The DUF2188 domain-containing protein from Bacteria candidate phyla poses a mixed chemical problem: its strands present greasy side chains among charged ones, so a binder must cover the former without stranding the latter. All structures and binding outcomes here are computed, and none has been checked by experiment.

Target: MKPLETEYKGWTIRVITRSTGRAWSALVEAWPPGKSGDKNAELVPYNTTSQNEKAAQEAGRMAAVRFIDAKTAGDEKPAKK

Starting binder, an 89-residue miniprotein: NNEEEEEEEEEAKKRRAEVYLKWLADEIEKEGIYTPEDLKMIMWILIDEAGFSEEEAERLAREVIDRIKEKGEPASKAVNWLIKIIRAQ

In silico complex, binder last:
């Protein structure tokens, strides 16, 4: 078994899936650009199941994208100085 | 200091292995079943994150499954036994 790894905004996303025979669940991690996942991985909230492995991987990736967007929201320009 | 950084990275990998194992145990307990893929997942975690040889990882992973299947232990208890071995490494 091999985790899905992909990138979003320079963050690394890792999705580990498990089949129960009826459904697929996942564990989702993300870590900041240029940092080691060993020391810096953060668990992304994810508690749903999917019909197949690809669906679980995509749902987990999307959860991580939302997580990263929330973490980086403060990097947007201020409305005024 | 490379030696301190290497030790911190090794410890961090062991902690990631523990996170994965605890998650797996929770999943097994939620469903009330284990699968043959769980053996492979435990082995992958032990080899890639905790640094065990393939032979030792298989032995330990099979013991976890035997504790769950044959001895009727909760998956969380069997995984806690394995985590103690990882930490003693």
């Amino acid at each position: 078994m091999k985790p899905l790894e992909t990138e979003y905004k320079g963050w690394t996303i890792r999705v580990i899936t498990r089949s129960t025979g009826r459904a697929w669940s996942a564990l989702v991690e993300a870590w900041p650009p240029g940092k080691s996942g060993d020391k810096n991985a953060e668990l992304v909230p994810y508690n749903t199941t999917s019909q197949n492995e690809k669906a679980a991987q995509e749902a987990g990736r999307m959860a991580a994208v939302r997580f990263i967007d929330a973490k980086t929201a403060g990097d947007e320009k201020p409305a005024k100085k | 200091n490379n030696e301190e950084e290497e030790e911190e990275e090794e410890e961090a990998k062991k902690r990631r292995a523990e996170v994965y194992l605890k998650w797996l145990a929770d999943e097994i307990e939620k469903e009330g079943i284990y699968t043959p893929e769980d053996l492979k997942m435990i082995m992958w975690i032990l080899i890639d994150e905790a640094g065990f040889s393939e032979e030792e990882a298989e032995r330990l992973a099979r013991e976890v499954i035997d504790r769950i299947k044959e001895k009727g232990e909760p998956a969380s208890k069997a995984v806690n036994w394995l985590i103690k071995i990882i930490r003693a490494q």

The binder engages through two helices and their connecting loop. Each variant is compared with the template, the best design so far. Residues are the binder's unless assigned to the target.

## V19L/Y34D

Val19 in helix 1 rests on target Leu43, and loop residue Tyr34 grazes target Arg18. Upon these edits, the complex is predicted to form about as readily, so the template stays. Leu19 brushes target Glu29 and Asp34 remains peripheral, suggesting that little is at stake in this exchange.

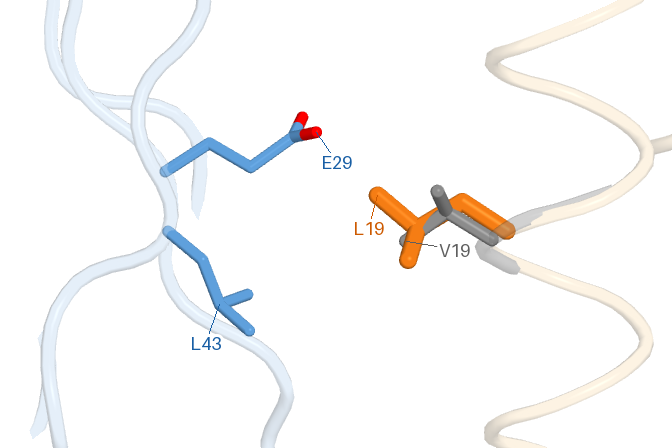
V19L with target Glu29 and Leu43; in close-ups, old side chains are gray, new ones orange and target residues blue. Dashes in these pictures mark polar contacts in a single prediction; the text goes by what most predictions agree on, which may be fewer bonds.

## R16Y/E27L/I33F/D38E

Arg16 in helix 1 forms salt bridges with target Glu29 and Asp38. Glu27, Ile33 and the binder's Asp38 surround target Arg18. The prediction is far worse than for the template. No reliable pose emerges; lost charge pairing is a plausible cause, though no edit is isolated.

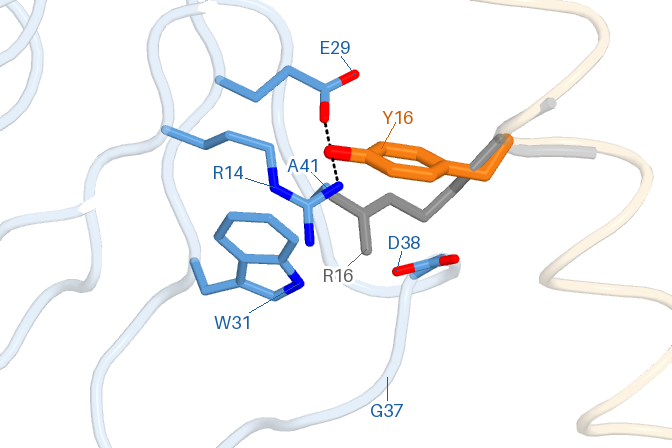
R16Y with target Arg14, Glu29, Trp31, Gly37, Asp38 and Ala41.

## E37D/M41I

In helix 2, Glu37 has no lasting contact, while Met41 lies against target Ile16 and Arg18. The variant is predicted to bind more strongly and becomes the template. Asp37 reaches target Ser19, Ile41 covers target Met1 and Arg18, and Tyr34 settles on target Ser19 and Thr20. The shorter side chains may let the loop sit closer.

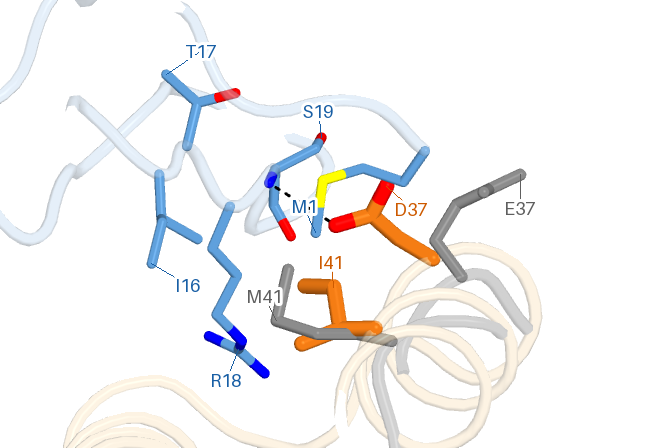
M41I and E37D with target Met1, Ile16, Thr17, Arg18 and Ser19.

## E9Y/G32E

Glu9 in helix 1 sits near the like-charged target Asp38; the backbone of loop residue Gly32 hydrogen-bonds to target Arg18. If tested, this variant is expected to fall far behind. Neither new residue holds a contact, and Tyr34 loses its packing. Replacing flexible glycine may reshape the loop.

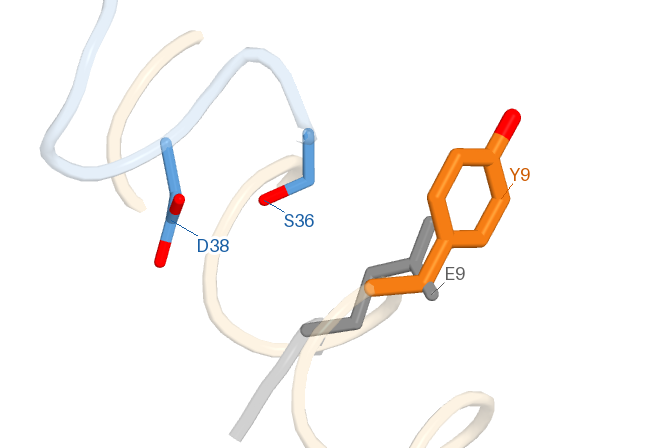
E9Y with target Ser36 and Asp38.

## Y20A/I33W

Tyr20 in helix 1 covers target Ile16 and Leu27 and hydrogen-bonds to target Arg14 and Glu29; Ile33 skims target Arg18. Predicted affinity comes out far behind the template's. Trp33 gains a backbone hydrogen bond, but Ala20 scarcely reaches the target. Losing both ring and hydroxyl probably dominates.

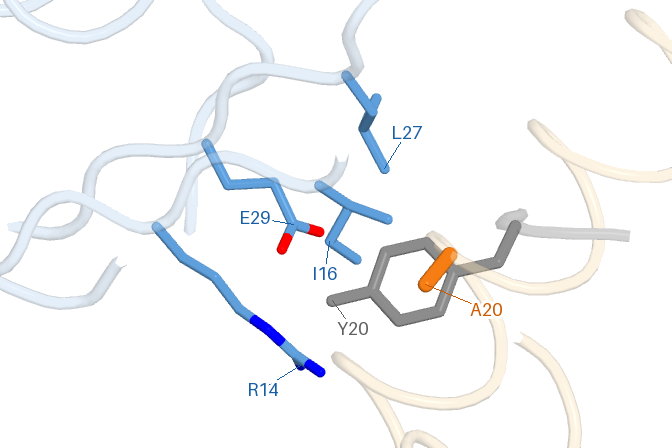
Y20A with target Arg14, Ile16, Leu27 and Glu29.

## R16Q/D37N

Arg16 pairs with the target's acids, and Asp37 rests on target Ser19. With both neutralized, the complex is predicted to form less readily. Gln16 hydrogen-bonds to target Glu29 and Asn37 to the target Ser19 backbone, but these neutral bonds seem not to repay the lost salt bridges and loop contacts.

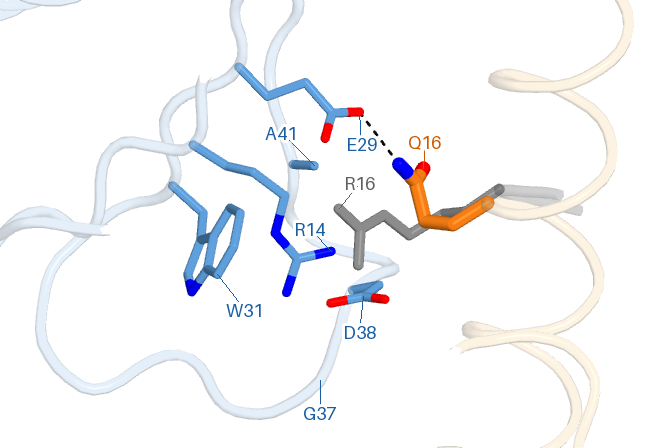
R16Q with target Arg14, Glu29, Trp31, Gly37, Asp38 and Ala41.

## K40D/W44Y

In helix 2, Lys40 has no steady partner, and Trp44 covers target Met1, Pro3 and Ile16. The computed result is better, making this the template. Tyr44 retains target Met1 and Pro3, Arg16 gains target Trp31, and Val19 recovers an earlier contact with target Leu43. The smaller ring may improve seating, although Asp40, still without a partner, could contribute indirectly.

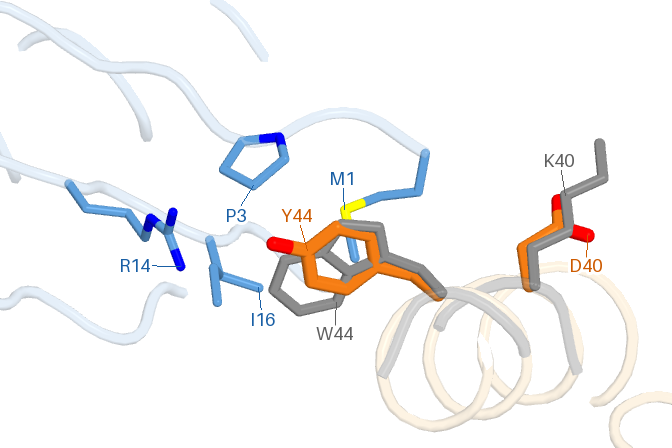
W44Y and K40D with target Met1, Pro3, Arg14 and Ile16.

## L24V/E27R/I28L/D37T

In helix 1, Leu24 and Ile28 graze target Arg18, while Glu27 lies against it and hydrogen-bonds to target Ser25. Asp37 bonds to target Ser19. The variant is predicted to bind far less strongly. It finds no dependable pose, perhaps because Arg27 brings positive charge beside target Arg18.

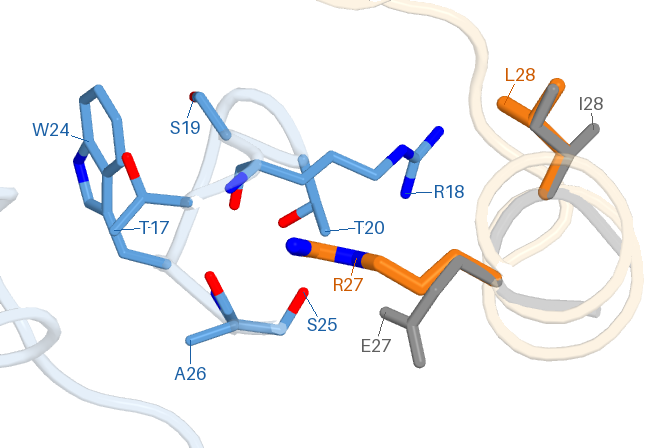
E27R and I28L, overlaid on the template's pose, with target Thr17, Arg18, Ser19, Thr20, Trp24, Ser25 and Ala26.

## R16L/E31N

Arg16 bridges the target's acids, and Glu31, ending helix 1, touches target Thr20. In a test, this variant should trail far behind, by prediction. Asn31 keeps its contact, whereas Leu16 hardly meets those acids and cannot pair with them, making it the likelier cause.

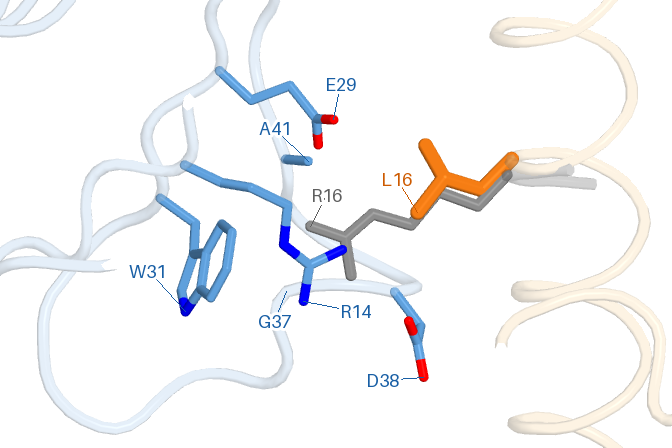
R16L with target Arg14, Glu29, Trp31, Gly37, Asp38 and Ala41.

## W23L/I41T

Trp23 in helix 1 spans target Ile16, Arg18, Ala26 and Leu27; Ile41 covers target Met1 and Arg18. Modelled affinity falls far below the template's. The pose becomes uncertain, plausibly because both edits remove nonpolar surface from the heart of the interface.

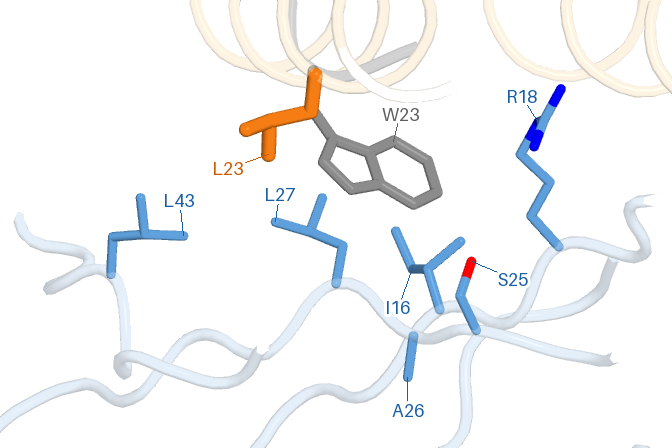
W23L with target Ile16, Arg18, Ser25, Ala26, Leu27 and Leu43.

## R16F/G32R/Y34F/D38G

Arg16 pairs with the target's acids, Gly32 and binder Asp38 hold target Arg18, and Tyr34 lies along target Ser19 to Gly21. Upon these edits, the complex is predicted to form far less readily. No convincing pose remains, possibly because salt bridges are removed from both helices.

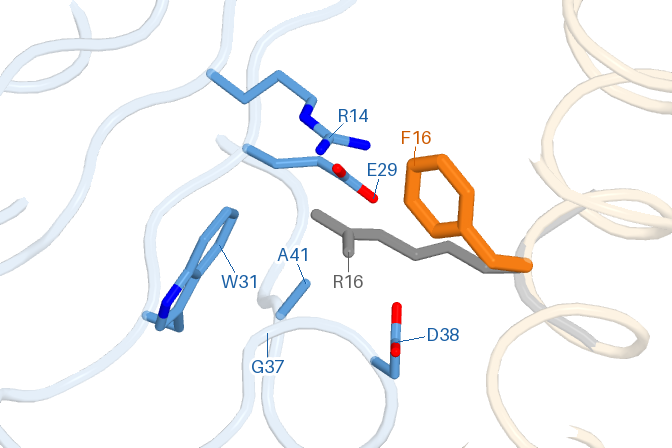
R16F, overlaid on the template's pose, with target Arg14, Glu29, Trp31, Gly37, Asp38 and Ala41.

## L24I/I41A

Leu24 only brushes target Arg18, whereas Ile41 presses on it and on target Met1. The computed outcome is far worse. Ile24 behaves much as leucine does, but Ala41 loses target Arg18, and distant Arg16 loses its salt bridge to target Glu29. A gap at position 41 may unsettle the whole binder.

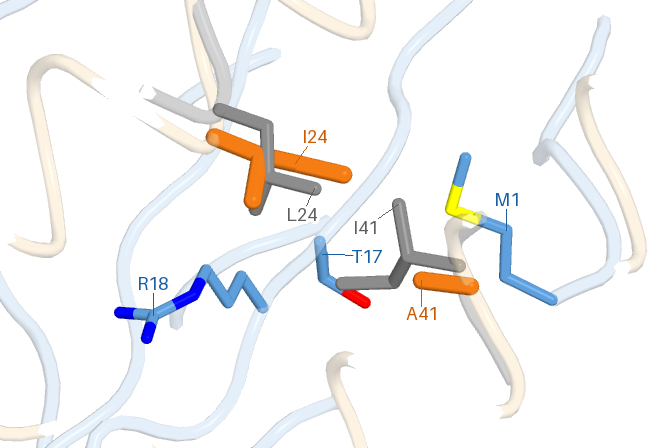
I41A and L24I with target Met1, Thr17 and Arg18.

## R16M/E31R

Arg16 holds target Glu29 and Asp38, and Glu31 meets target Thr20. This variant is expected to bind far more weakly and has no trustworthy pose. Methionine offers length without charge, and Arg31 may also be repelled by target Arg18.

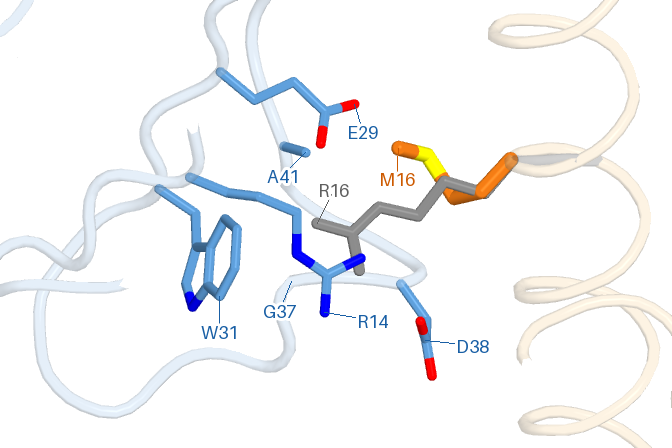
R16M, overlaid on the template's pose, with target Arg14, Glu29, Trp31, Gly37, Asp38 and Ala41.

## A12P/G32K

Ala12 in helix 1 nestles against target Asp38 and Lys39, and the Gly32 backbone bonds to target Arg18. If tested, the variant is expected to finish far behind. Pro12 shifts to target Gly37, Lys32 finds no partner, and the salt bridges from Glu8 to target Lys39 and Arg16 to target Glu29 disappear. Proline probably distorts the helix, though losing glycine may also matter.

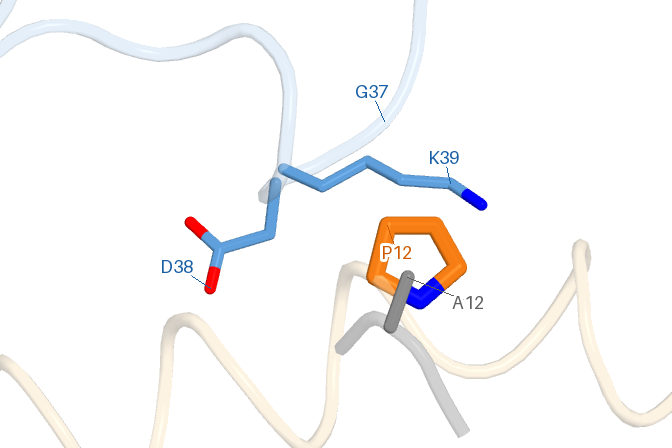
A12P with target Gly37, Asp38 and Lys39.

## E9K/E31T/I33V/Y34V

Glu9 now has no steady contact, Glu31 touches target Thr20, Ile33 skims target Arg18, and Tyr34 covers target Ser19 to Gly21. Predicted affinity comes out ahead, and the variant becomes the template. Thr31 and the Val33 backbone hydrogen-bond to target Arg18, Thr35 bonds to the target Ser19 backbone, and all three touch target Thr20. Lys9 and Val34 make only glancing contact. Compact residues seem to refit the loop, though the credit cannot be divided.

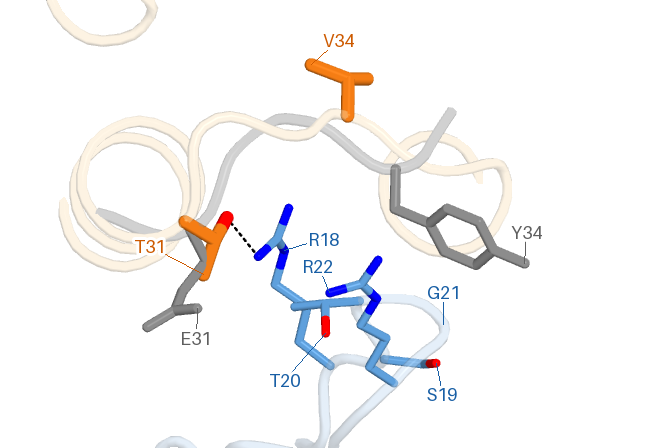
E31T and Y34V with target Arg18, Ser19, Thr20, Gly21 and Arg22.

## K13Q/V34T/Y44H/E49S

Lys13 in helix 1 touches target Asp38, and Val34 grazes target Arg18. In helix 2, Tyr44 covers target Met1 and Pro3 and now hydrogen-bonds to target Arg14, which Glu49 holds in a salt bridge. With these edits, the complex is predicted to form far less readily. Gln13 gains a hydrogen bond and Thr34 changes little, but His44 keeps only target Met1 and Ser49 detaches. Abandoning target Arg14 is the likely cost.

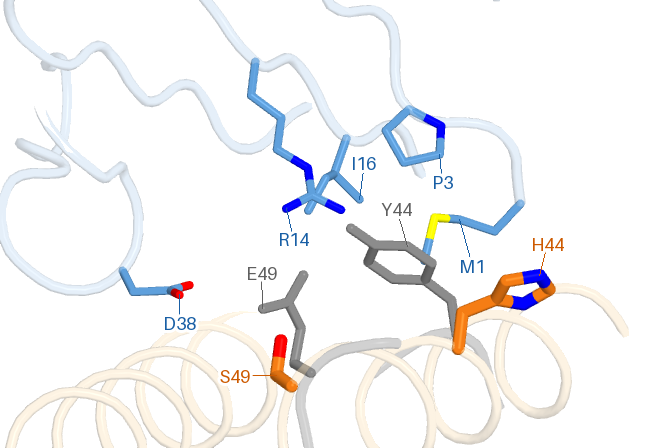
Y44H and E49S with target Met1, Pro3, Arg14, Ile16 and Asp38.

## What the target wants

The best design carries E37D/M41I, K40D/W44Y and E9K/E31T/I33V/Y34V. It is predicted to bind far better than the starting binder, with a confidently modelled interface.

Final binder: NNEEEEEEKEEAKKRRAEVYLKWLADEIEKTGVVTPDDLDIIMYILIDEAGFSEEEAERLAREVIDRIKEKGEPASKAVNWLIKIIRAQ

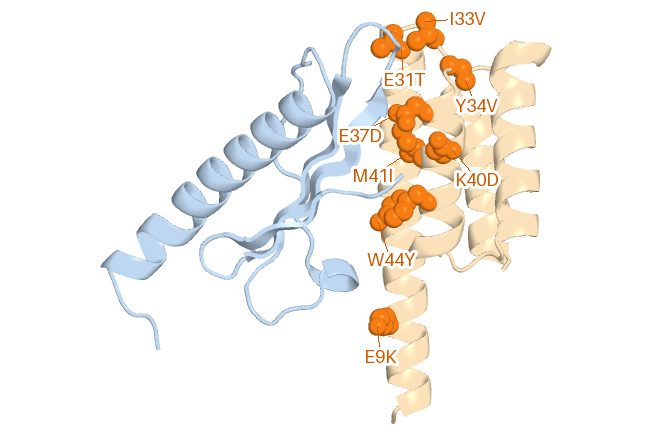
The final complex, with the target pale blue, the binder pale orange and side chains that differ from the start as orange spheres.

The predictions favor an aromatic center: Tyr20 and Trp23 over target Ile16 and Leu27, flanked by nonpolar Ile41 and aromatic Tyr44 at target Met1. Around it they favor complementary charge, with Arg16 facing target Glu29 and Asp38, Glu27 and binder Asp38 beside target Arg18, and Glu49 joining the tyrosine hydroxyls at target Arg14. Compact residues at 31, 33, 35 and 37 suit the target's Arg18 to Thr20 edge.

Although every edit was made alongside others, the predictions argue against neutralizing Arg16, shrinking the central side chains, replacing Gly32, putting proline in helix 1 or crowding target Arg18 with positive charge.